Mutating a minibinder against an MmeI-like N-terminal domain

The target was an MmeI-like N-terminal domain-containing protein from Eikenella.

Target sequence: MAINPTKLFDGLAKLVQSEDKANFIYGFLRLFDTPKATITKLQNQTPGTNVADMPLLGEIALSRKLYFKPADPWADIYDILQTLKQSPSADKNKIRFFIVTDFQNIAVYDTKADDYLECAYTDLA

Starting binder sequence: QRANLSPEERRLLKAAILADIYLALSREGDEEENEEEEEEVERRFAAVLGGGFSPVYRRYRARRQ

In silico complex, binder last:
């Protein structure tokens, strides 16, 4: 079935406007068609699903896919992302995409393409 | 090092990165990569963001090879 990016971007726009920042990553994963069972396991902290170093601080990582790290407001998210790329969990789990946000700005890095995107959090859509 | 990109070039980069995240997150565990499917998804994301083919998009694709 072909992806409908218009629906995805409309949903993403609503997601980044939401005041519920703690649930941003779960909405993001669902909008991008991550299986619901995987998201439920992340929300329930089922062992073996979240491979992030600091899950209790809101970090979410899926092996061979992505590492999401929320940061304090006005943090240097570029520097945080560069440090995160070198973390033991990132290397061990072969993370491809890194996403760091203080919910003011958001930084995204694709290790395969060596491409970096940074924009205002609400401009992600 | 970050590149200096025009607003249009940044939209195409965003479309490409988000499309590739979609492909990574939506795939079943053992599903192999399909270059034709990836190009189509990336093209559709770019179209929604108002982009077409551009040198920045083409370079992004080339670096993945």
């Amino acid at each position: 079935m072909a992806i409908n990016p218009t629906k995805l971007f409309d949903g993403l726009a609503k997601l980044v406007q939401s005041e519920d920042k703690a649930n941003f990553i779960y909405g993001f994963l669902r909008l991008f068609d991550t299986p619901k069972a995987t998201i439920t396991k992340l929300q329930n902290q089922t062992p073996g699903t979240n491979v992030a170093d600091m899950p209790l601080l809101g970090e979410i990582a899926l092996s061979r896919k992505l590492y999401f790290k929320p940061a304090d407001p006005w943090a240097d998210i570029y520097d945080i992302l560069q440090t995160l790329k070198q973390s033991p969990s990132a290397d061990k789990n072969k993370i491809r995409f890194f996403i760091v946000t203080d919910f003011q700005n958001i930084a995204v890095y694709d290790t395969k393409a060596d491409d970096y995107l940074e924009c205002a959090y609400t401009d992600l859509a | 090092q970050r590149a200096n990109l025009s607003p249009e070039e940044r939209r195409l980069l965003k479309a490409a990165i988000l499309a590739d995240i979609y492909l990574a997150l939506s795939r079943e565990g053992d599903e192999e990569e399909n270059e034709e499917e990836e190009e189509e998804v990336e093209r559709r994301f770019a179209a929604v963001l108002g982009g077409g083919f551009s040198p920045v998009y083409r370079r992004y694709r080339a670096r993945r090879q």

All structures and binding effects described here were predicted by computer, and none was measured.

The first variant, Asp20Glu/Ala24Ser/Tyr60Leu, altered the starting binder in helices 1 and 3. Asp20 had formed a salt bridge with target Arg96, Ala24 had rested on target Phe97, and Tyr60 had no stable partner. Our model estimated that the combination boosted binding, and it became the reference for subsequent comparison. Glu20 kept the salt bridge, Ser24 added a backbone hydrogen bond with target Lys65, and Leu60 met target Ala113. The gain could not be assigned to any one mutation.

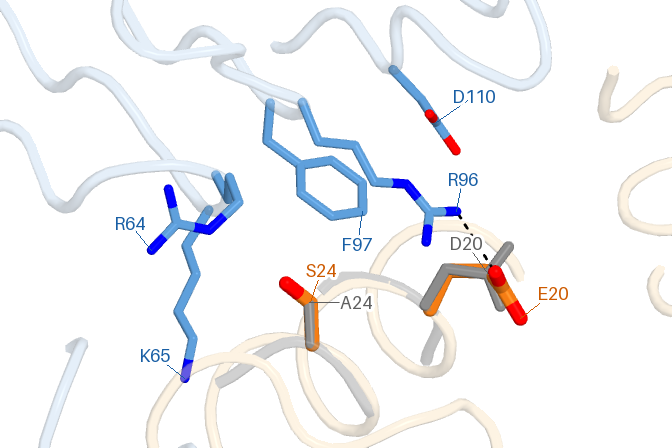
Asp20Glu/Ala24Ser near target Lys65, Arg96 and Phe97, with old side chains in gray, new ones in orange and target residues in blue. Throughout, dashed lines are the polar contacts of just the one model drawn; the text goes by what most predictions agree on, which may be fewer bonds.

Arg63Lys replaced a helix 3 residue that paired with target Asp115 and hydrogen bonded to the backbone of target Ala113. Predicted binding was unaffected, and the reference stood. Lysine preserved both interactions, suggesting that either positively charged side chain could serve here.

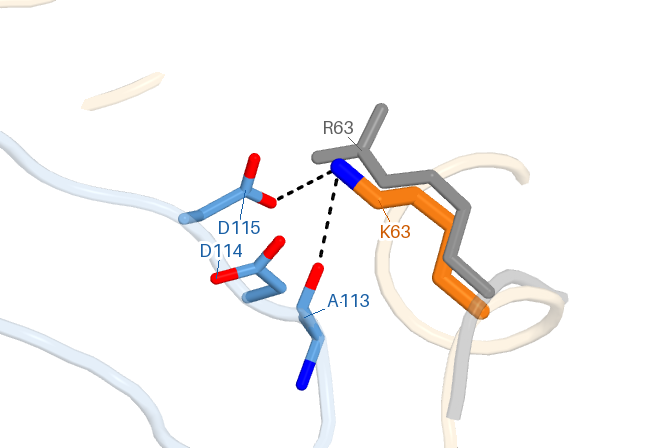
Arg63Lys beside target Ala113, Asp114 and Asp115.

Ile21Leu altered a helix 1 side chain nestled among target Phe28, Phe32 and Phe97. Relative to the reference, the variant was predicted to be an equivalent binder and was set aside. Leucine lost Phe28 but held the other rings, so this hydrophobic cluster appeared to tolerate a change in branching.

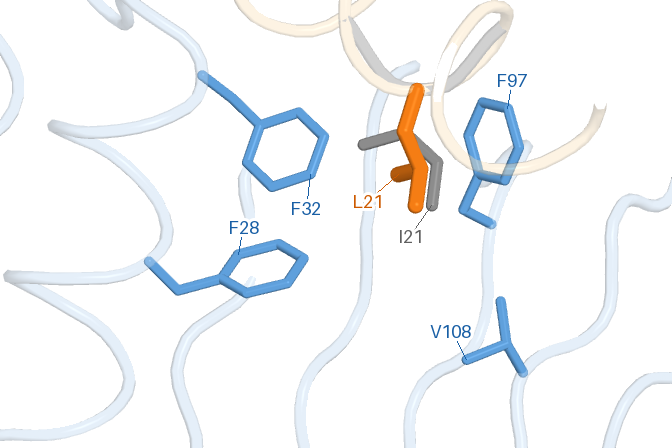
Ile21Leu among target Phe28, Phe32 and Phe97.

Leu60Tyr restored the original helix 3 residue in place of a leucine that touched target Ala113. The change was predicted to help binding and entered the reference. Tyrosine now hydrogen bonded to target Asp110 and lay against Asp110, Ala113 and Asp115. A ring with a hydroxyl probably suited this acidic patch better than a purely nonpolar side chain. By implication, the earlier gain had come from position 20, position 24 or both.

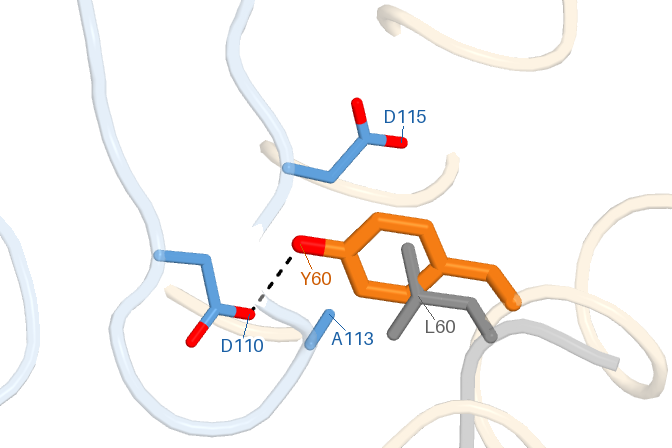
Leu60Tyr with target Asp110, Ala113 and Asp115.

Ile21Val shortened the binder residue lying against target Phe28, Phe32 and Phe97. Our model estimated that binding was essentially unchanged, and isoleucine stayed. Valine still reached the same rings, which suggested that aliphatic character mattered more here than exact size.

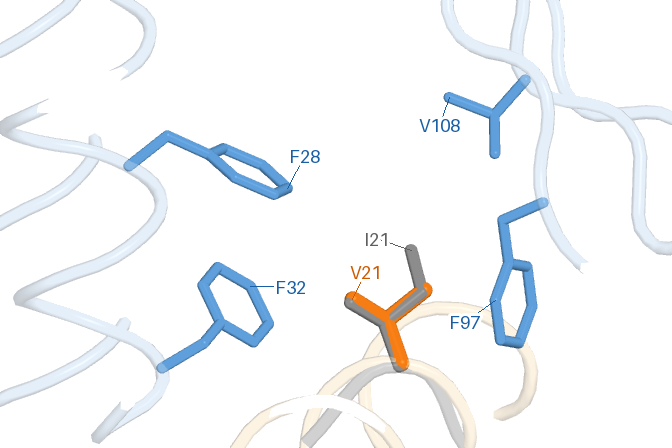
Ile21Val among target Phe28, Phe32 and Phe97.

Asp30Glu lengthened a binder loop residue that formed a salt bridge with target Arg64. Modelled binding remained about the same, so the mutation was not adopted. Glutamate made the same ion pair, and its extra reach brought no evident advantage.

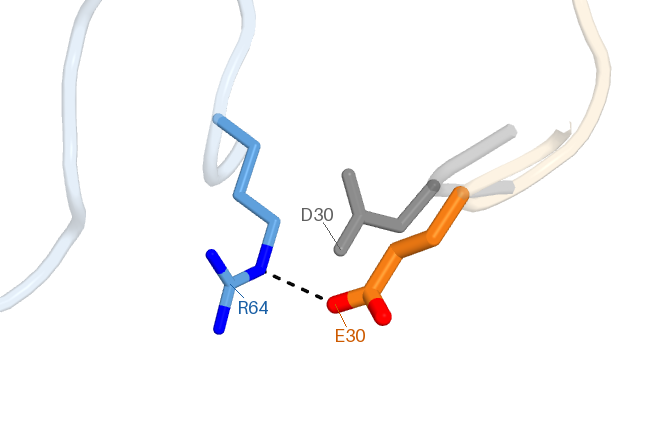
Asp30Glu beside target Arg64.

Tyr22Phe/Arg27Met/Asp30Phe changed helix 1 and the following loop. Tyr22 had contacted target Ile3, Phe32 and Asp33, hydrogen bonding to the last; Arg27 had shared a backbone hydrogen bond with target Lys65; and Asp30 had paired with target Arg64. Compared with the reference, the variant was predicted to be a far poorer binder and was discarded. Phe22 kept its packing but lacked the hydrogen bond, while Met27 and Phe30 found no lasting partners. Binder Tyr60 also lost its bond to target Asp110. The combined loss of polar contacts may have been responsible.

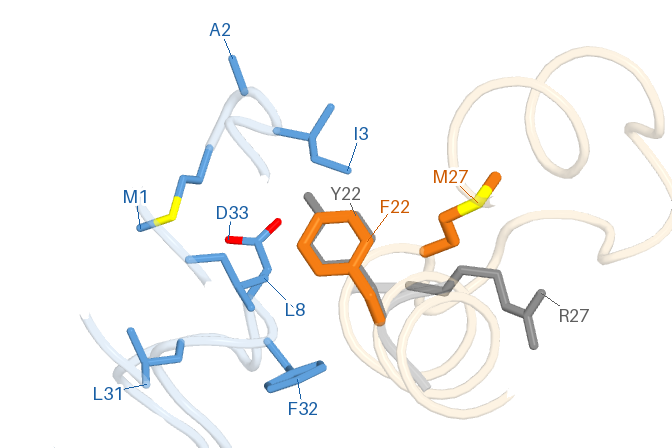
Tyr22Phe/Arg27Met with target residues including Ile3, Phe32 and Asp33.

Gln65His replaced the binder's C-terminal residue, whose backbone hydrogen bonded to that of target Lys112. The change was neutral for predicted binding and was not kept. The bond persisted, as expected of an interaction that required neither side chain.

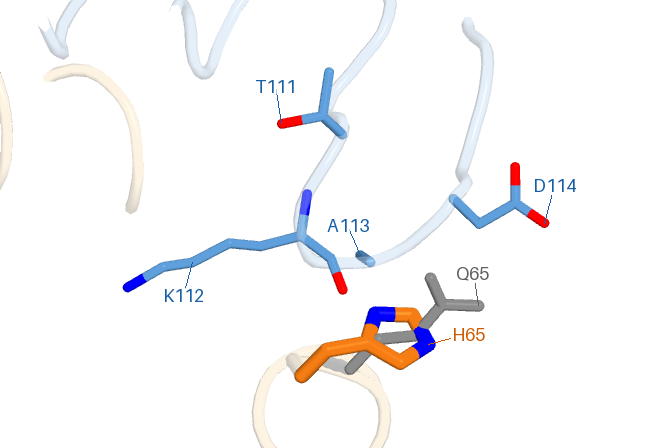
Gln65His near target Thr111, Lys112 and Ala113.

Leu25Gln introduced an amide into helix 1, where leucine had been surrounded by target Phe28, Leu29, Phe32, Lys65 and Leu66. Our model estimated that the mutation greatly diminished binding, and it was dropped. Glutamine retained only Phe32 and Lys65, and binder Asp30 parted from target Arg64. A polar group was probably ill suited to this largely hydrophobic pocket, which offered little to replace its hydrogen bonds with water.

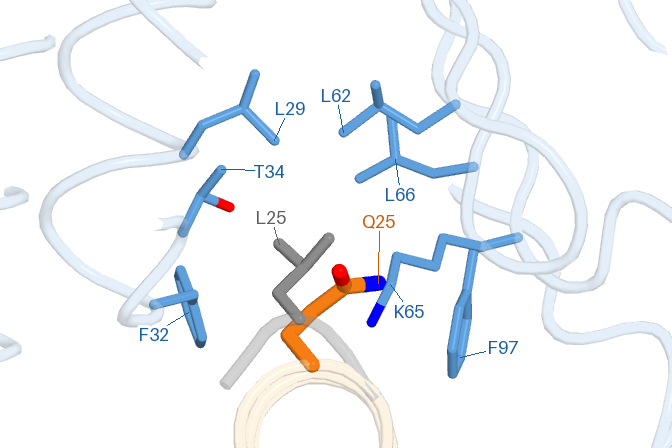
Leu25Gln with target Leu29, Phe32, Lys65 and Leu66.

Leu18Tyr enlarged a helix 1 residue that, in the reference, touched only target Phe32. Predicted binding improved, and Tyr18 was carried forward. The ring extended to target Phe9, Leu12, Leu117 and Leu124 while keeping Phe32, and the tyrosine hydrogen bonded to the Leu124 backbone. It apparently filled hydrophobic space that leucine had left vacant, while finding a partner for its polar tip.

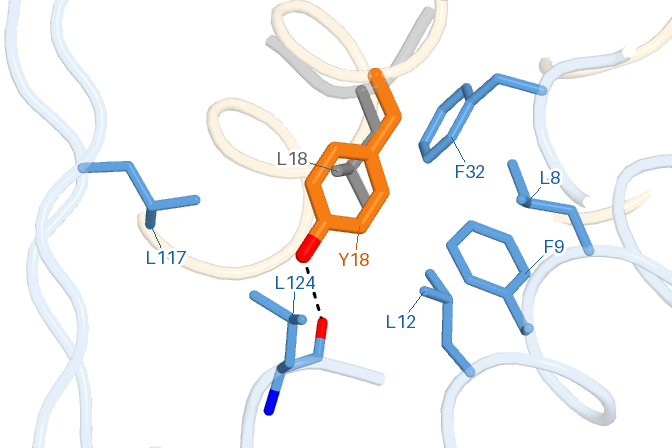
Leu18Tyr among target Phe9, Leu12, Phe32, Leu117 and Leu124.

Tyr22Met/Leu25Ile/Tyr60Arg changed helices 1 and 3 together. Tyr22 had covered target Ile3, Phe32 and Asp33 and bonded to the Met1 backbone; Leu25 had occupied the pocket at target Leu29 and Leu66; and Tyr60 had bonded to target Asp110. Against the reference, this was computed to be a much weaker binder, and it was rejected. Met22 packed without the hydrogen bond, Ile25 reached only target Phe32 and Thr34, and Arg60 made no stable contact despite the acidic residues nearby. Any of these losses could have contributed.

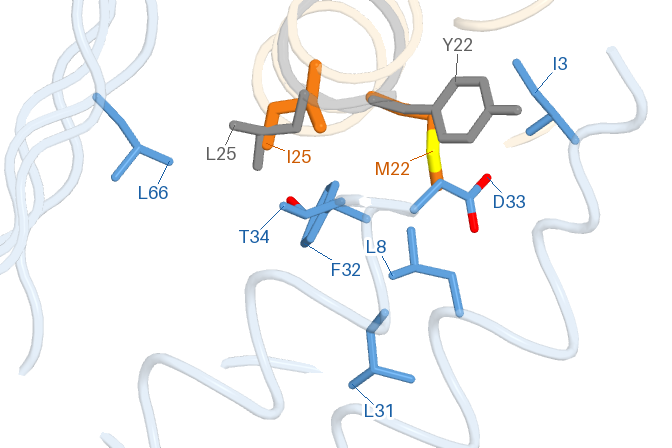
Leu25Ile/Tyr22Met with target Ile3, Phe32, Asp33, Thr34 and Leu66.

Asp30Gly removed the binder loop side chain that paired with target Arg64. The change was predicted to be neutral for binding, and the reference was retained. Glycine made no stable contact, so the salt bridge appeared dispensable, perhaps because water competes well for charges on a loop. Its loss alone was therefore unlikely to explain the result for Tyr22Phe/Arg27Met/Asp30Phe.

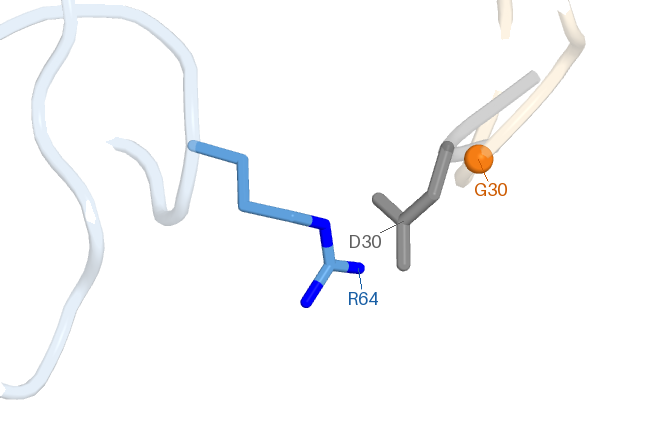
Asp30Gly beside target Arg64.

Glu28Ser altered a binder loop residue that only grazed target Pro35. Our model estimated no appreciable change in binding, and glutamate stayed. Serine was equally peripheral, consistent with a position that contributed little to the interface.

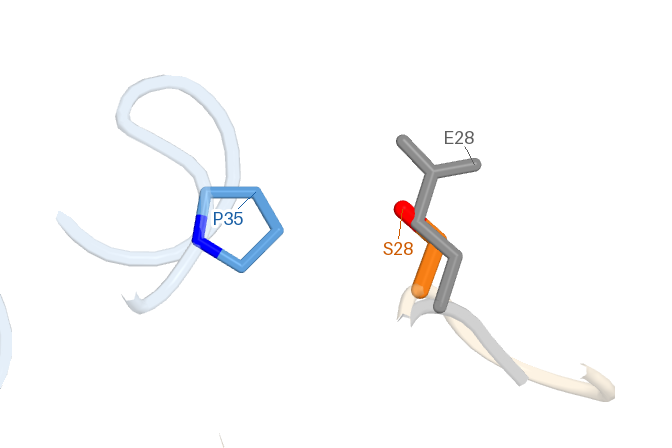
Glu28Ser near target Pro35.

Glu20Asp/Ser24Leu/Glu33Asp changed helix 1 and the adjoining loop. Both glutamates had formed salt bridges with target Arg96, while Ser24 had lightly brushed target Arg64, Lys65 and Phe97. Predicted binding suffered severely, and the variant was abandoned. Asp20 kept its bridge but sat near the like charge of target Asp110, Asp33 of the binder lost contact, and Leu24 pressed against target Lys65, Arg96 and Phe97. Binder Tyr60 also left Asp110. Crowding, repulsion and shorter reach were all plausible causes, and this variant could not separate them.

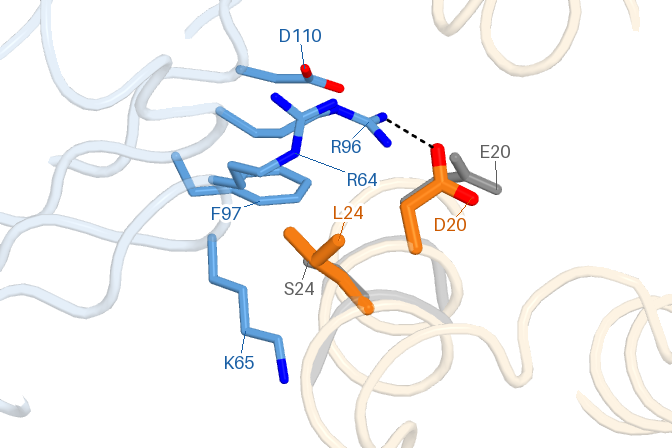
Ser24Leu/Glu20Asp with target Lys65, Arg96, Phe97 and Asp110.

Leu13His replaced a helix 1 residue in marginal contact with target Asp115. The variant was predicted to bind about as well as the reference and was not pursued. Histidine gained a hydrogen bond to Asp115, but a bond at the interface edge may simply have replaced one with water.

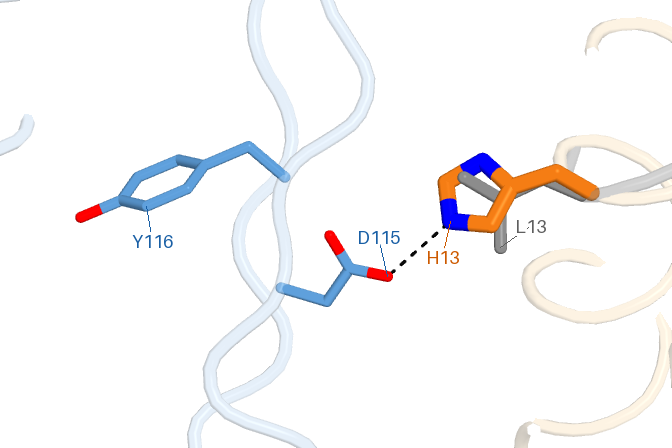
Leu13His near target Asp115 and Tyr116.

Arg44Phe altered helix 2, where arginine lay along target Ala2, Ile3 and Pro5. The change was predicted to hurt binding, so arginine remained. Phenylalanine kept Ile3 and Pro5 but lost Ala2. A long, flexible side chain with a polar end may have followed the target's N-terminal segment better than a rigid ring.

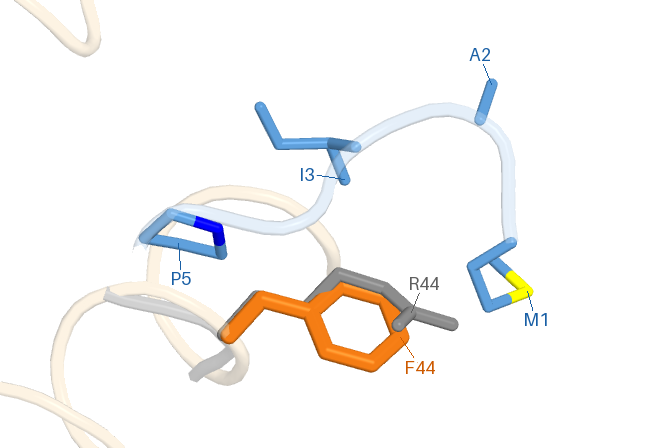
Arg44Phe along target Ala2, Ile3 and Pro5.

Leu25Phe placed a ring in helix 1 where leucine contacted target Leu29, Phe32, Lys65 and Leu66. Our model estimated that it diminished binding, and it was not adopted. Phenylalanine touched the same residues, but binder Ile21 lost target Phe28 and binder Tyr18 lost target Leu117. The added bulk probably disturbed the seating of the helix. Together with the glutamine and isoleucine variants, this suggested a pocket sensitive to shape as well as polarity.

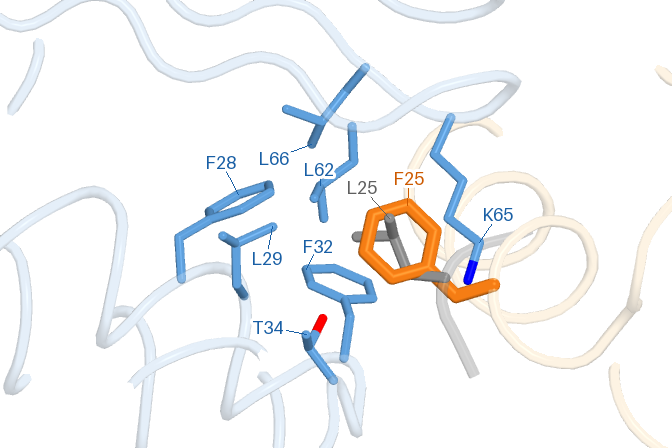
Leu25Phe with target Leu29, Phe32, Lys65 and Leu66.

Ala3Arg/Arg63Lys/Arg64Ala changed both ends of the binder. Ala3 had no stable contact, Arg63 had paired with target Asp115, and binder Arg64 had touched target Lys112 while lying near the positive charge of target Arg96. Binding improved in the prediction, and this variant became the reference. Arg3 formed a new salt bridge with Asp115, Lys63 kept the existing one, and Ala64 fitted against target Lys112 and Ala113. Since Arg63Lys alone had been neutral in an earlier reference, the added ion pair, relief of repulsion, or both were the likelier explanations.

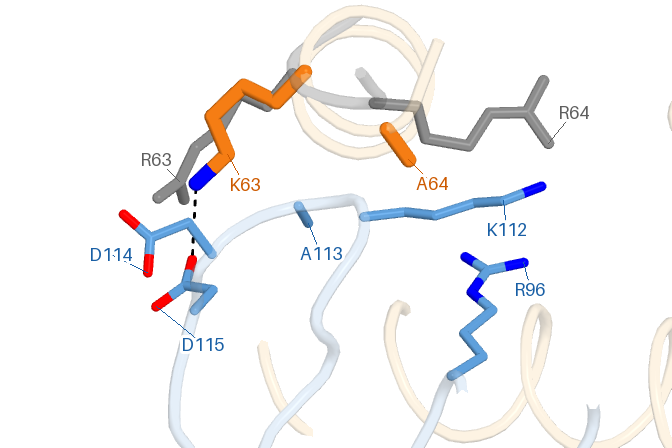
Arg63Lys/Arg64Ala with target Arg96, Lys112, Ala113 and Asp115.

Ile21Phe/Leu49Pro/Tyr60Thr changed a residue in each binder helix. Ile21 had sat among target Phe28, Phe32 and Phe97, Leu49 had touched target Phe9, and Tyr60 had bonded to target Asp110. Relative to the reference, the variant was predicted to be a far poorer binder and was discarded. Phe21 additionally reached target Ile99 and Val108, but Pro49 and Thr60 made no stable contacts, and binder Lys63 lost its salt bridge. Proline may also have distorted helix 2, so the effect of Phe21 itself remained unknown.

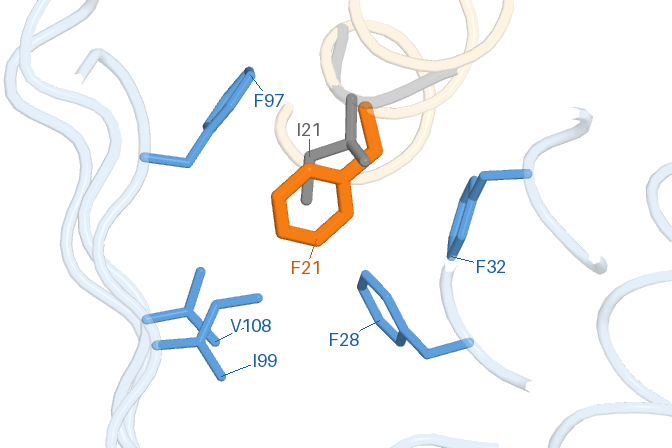
Ile21Phe with target Phe28, Phe32, Phe97, Ile99 and Val108.

The best design overall carried Ala3Arg/Leu18Tyr/Asp20Glu/Ala24Ser/Arg63Lys/Arg64Ala. It was predicted to bind far better than the starting design, with a confidently modelled interface.

Final binder sequence: QRRNLSPEERRLLKAAIYAEIYLSLSREGDEEENEEEEEEVERRFAAVLGGGFSPVYRRYRAKAQ

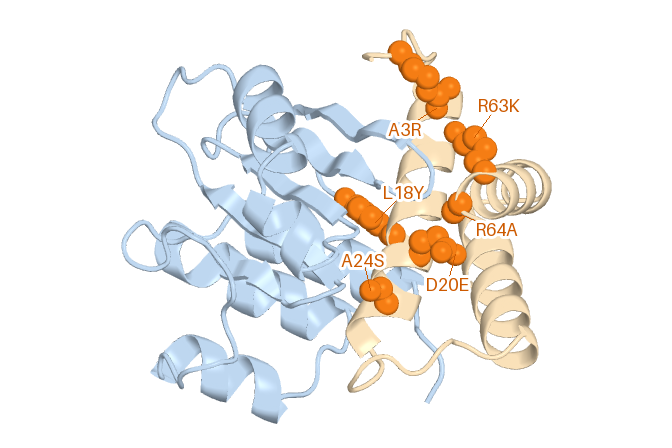
The final complex, with the target in pale blue, the binder in pale orange and side chains that differ from the start as orange spheres.

The predictions favored a closely fitted hydrophobic face on helix 1: tyrosine at binder position 18 reaching target Phe9 and Leu124, a small or medium aliphatic residue at 21 among the target's phenylalanines, and leucine at 25 against target Leu29 and Leu66. Binder Tyr22 and Phe45 completed this surface, although neither was mutated alone. Around it, the model preferred Arg44 along the target's N-terminus and Tyr60 bonded to target Asp110. With support only from combined mutations, it also favored Glu20 facing target Arg96, a small residue at 24, positive charges at 3 and 63 facing target Asp115, and alanine at 64.

Binder positions 13, 28, 30 and 65 tolerated the single substitutions tried. The predictions argued against a polar or bulky residue at 25, phenylalanine at 44 and replacement of Tyr60, and less directly against removing the Tyr22 hydroxyl, enlarging position 24 or placing proline in helix 2.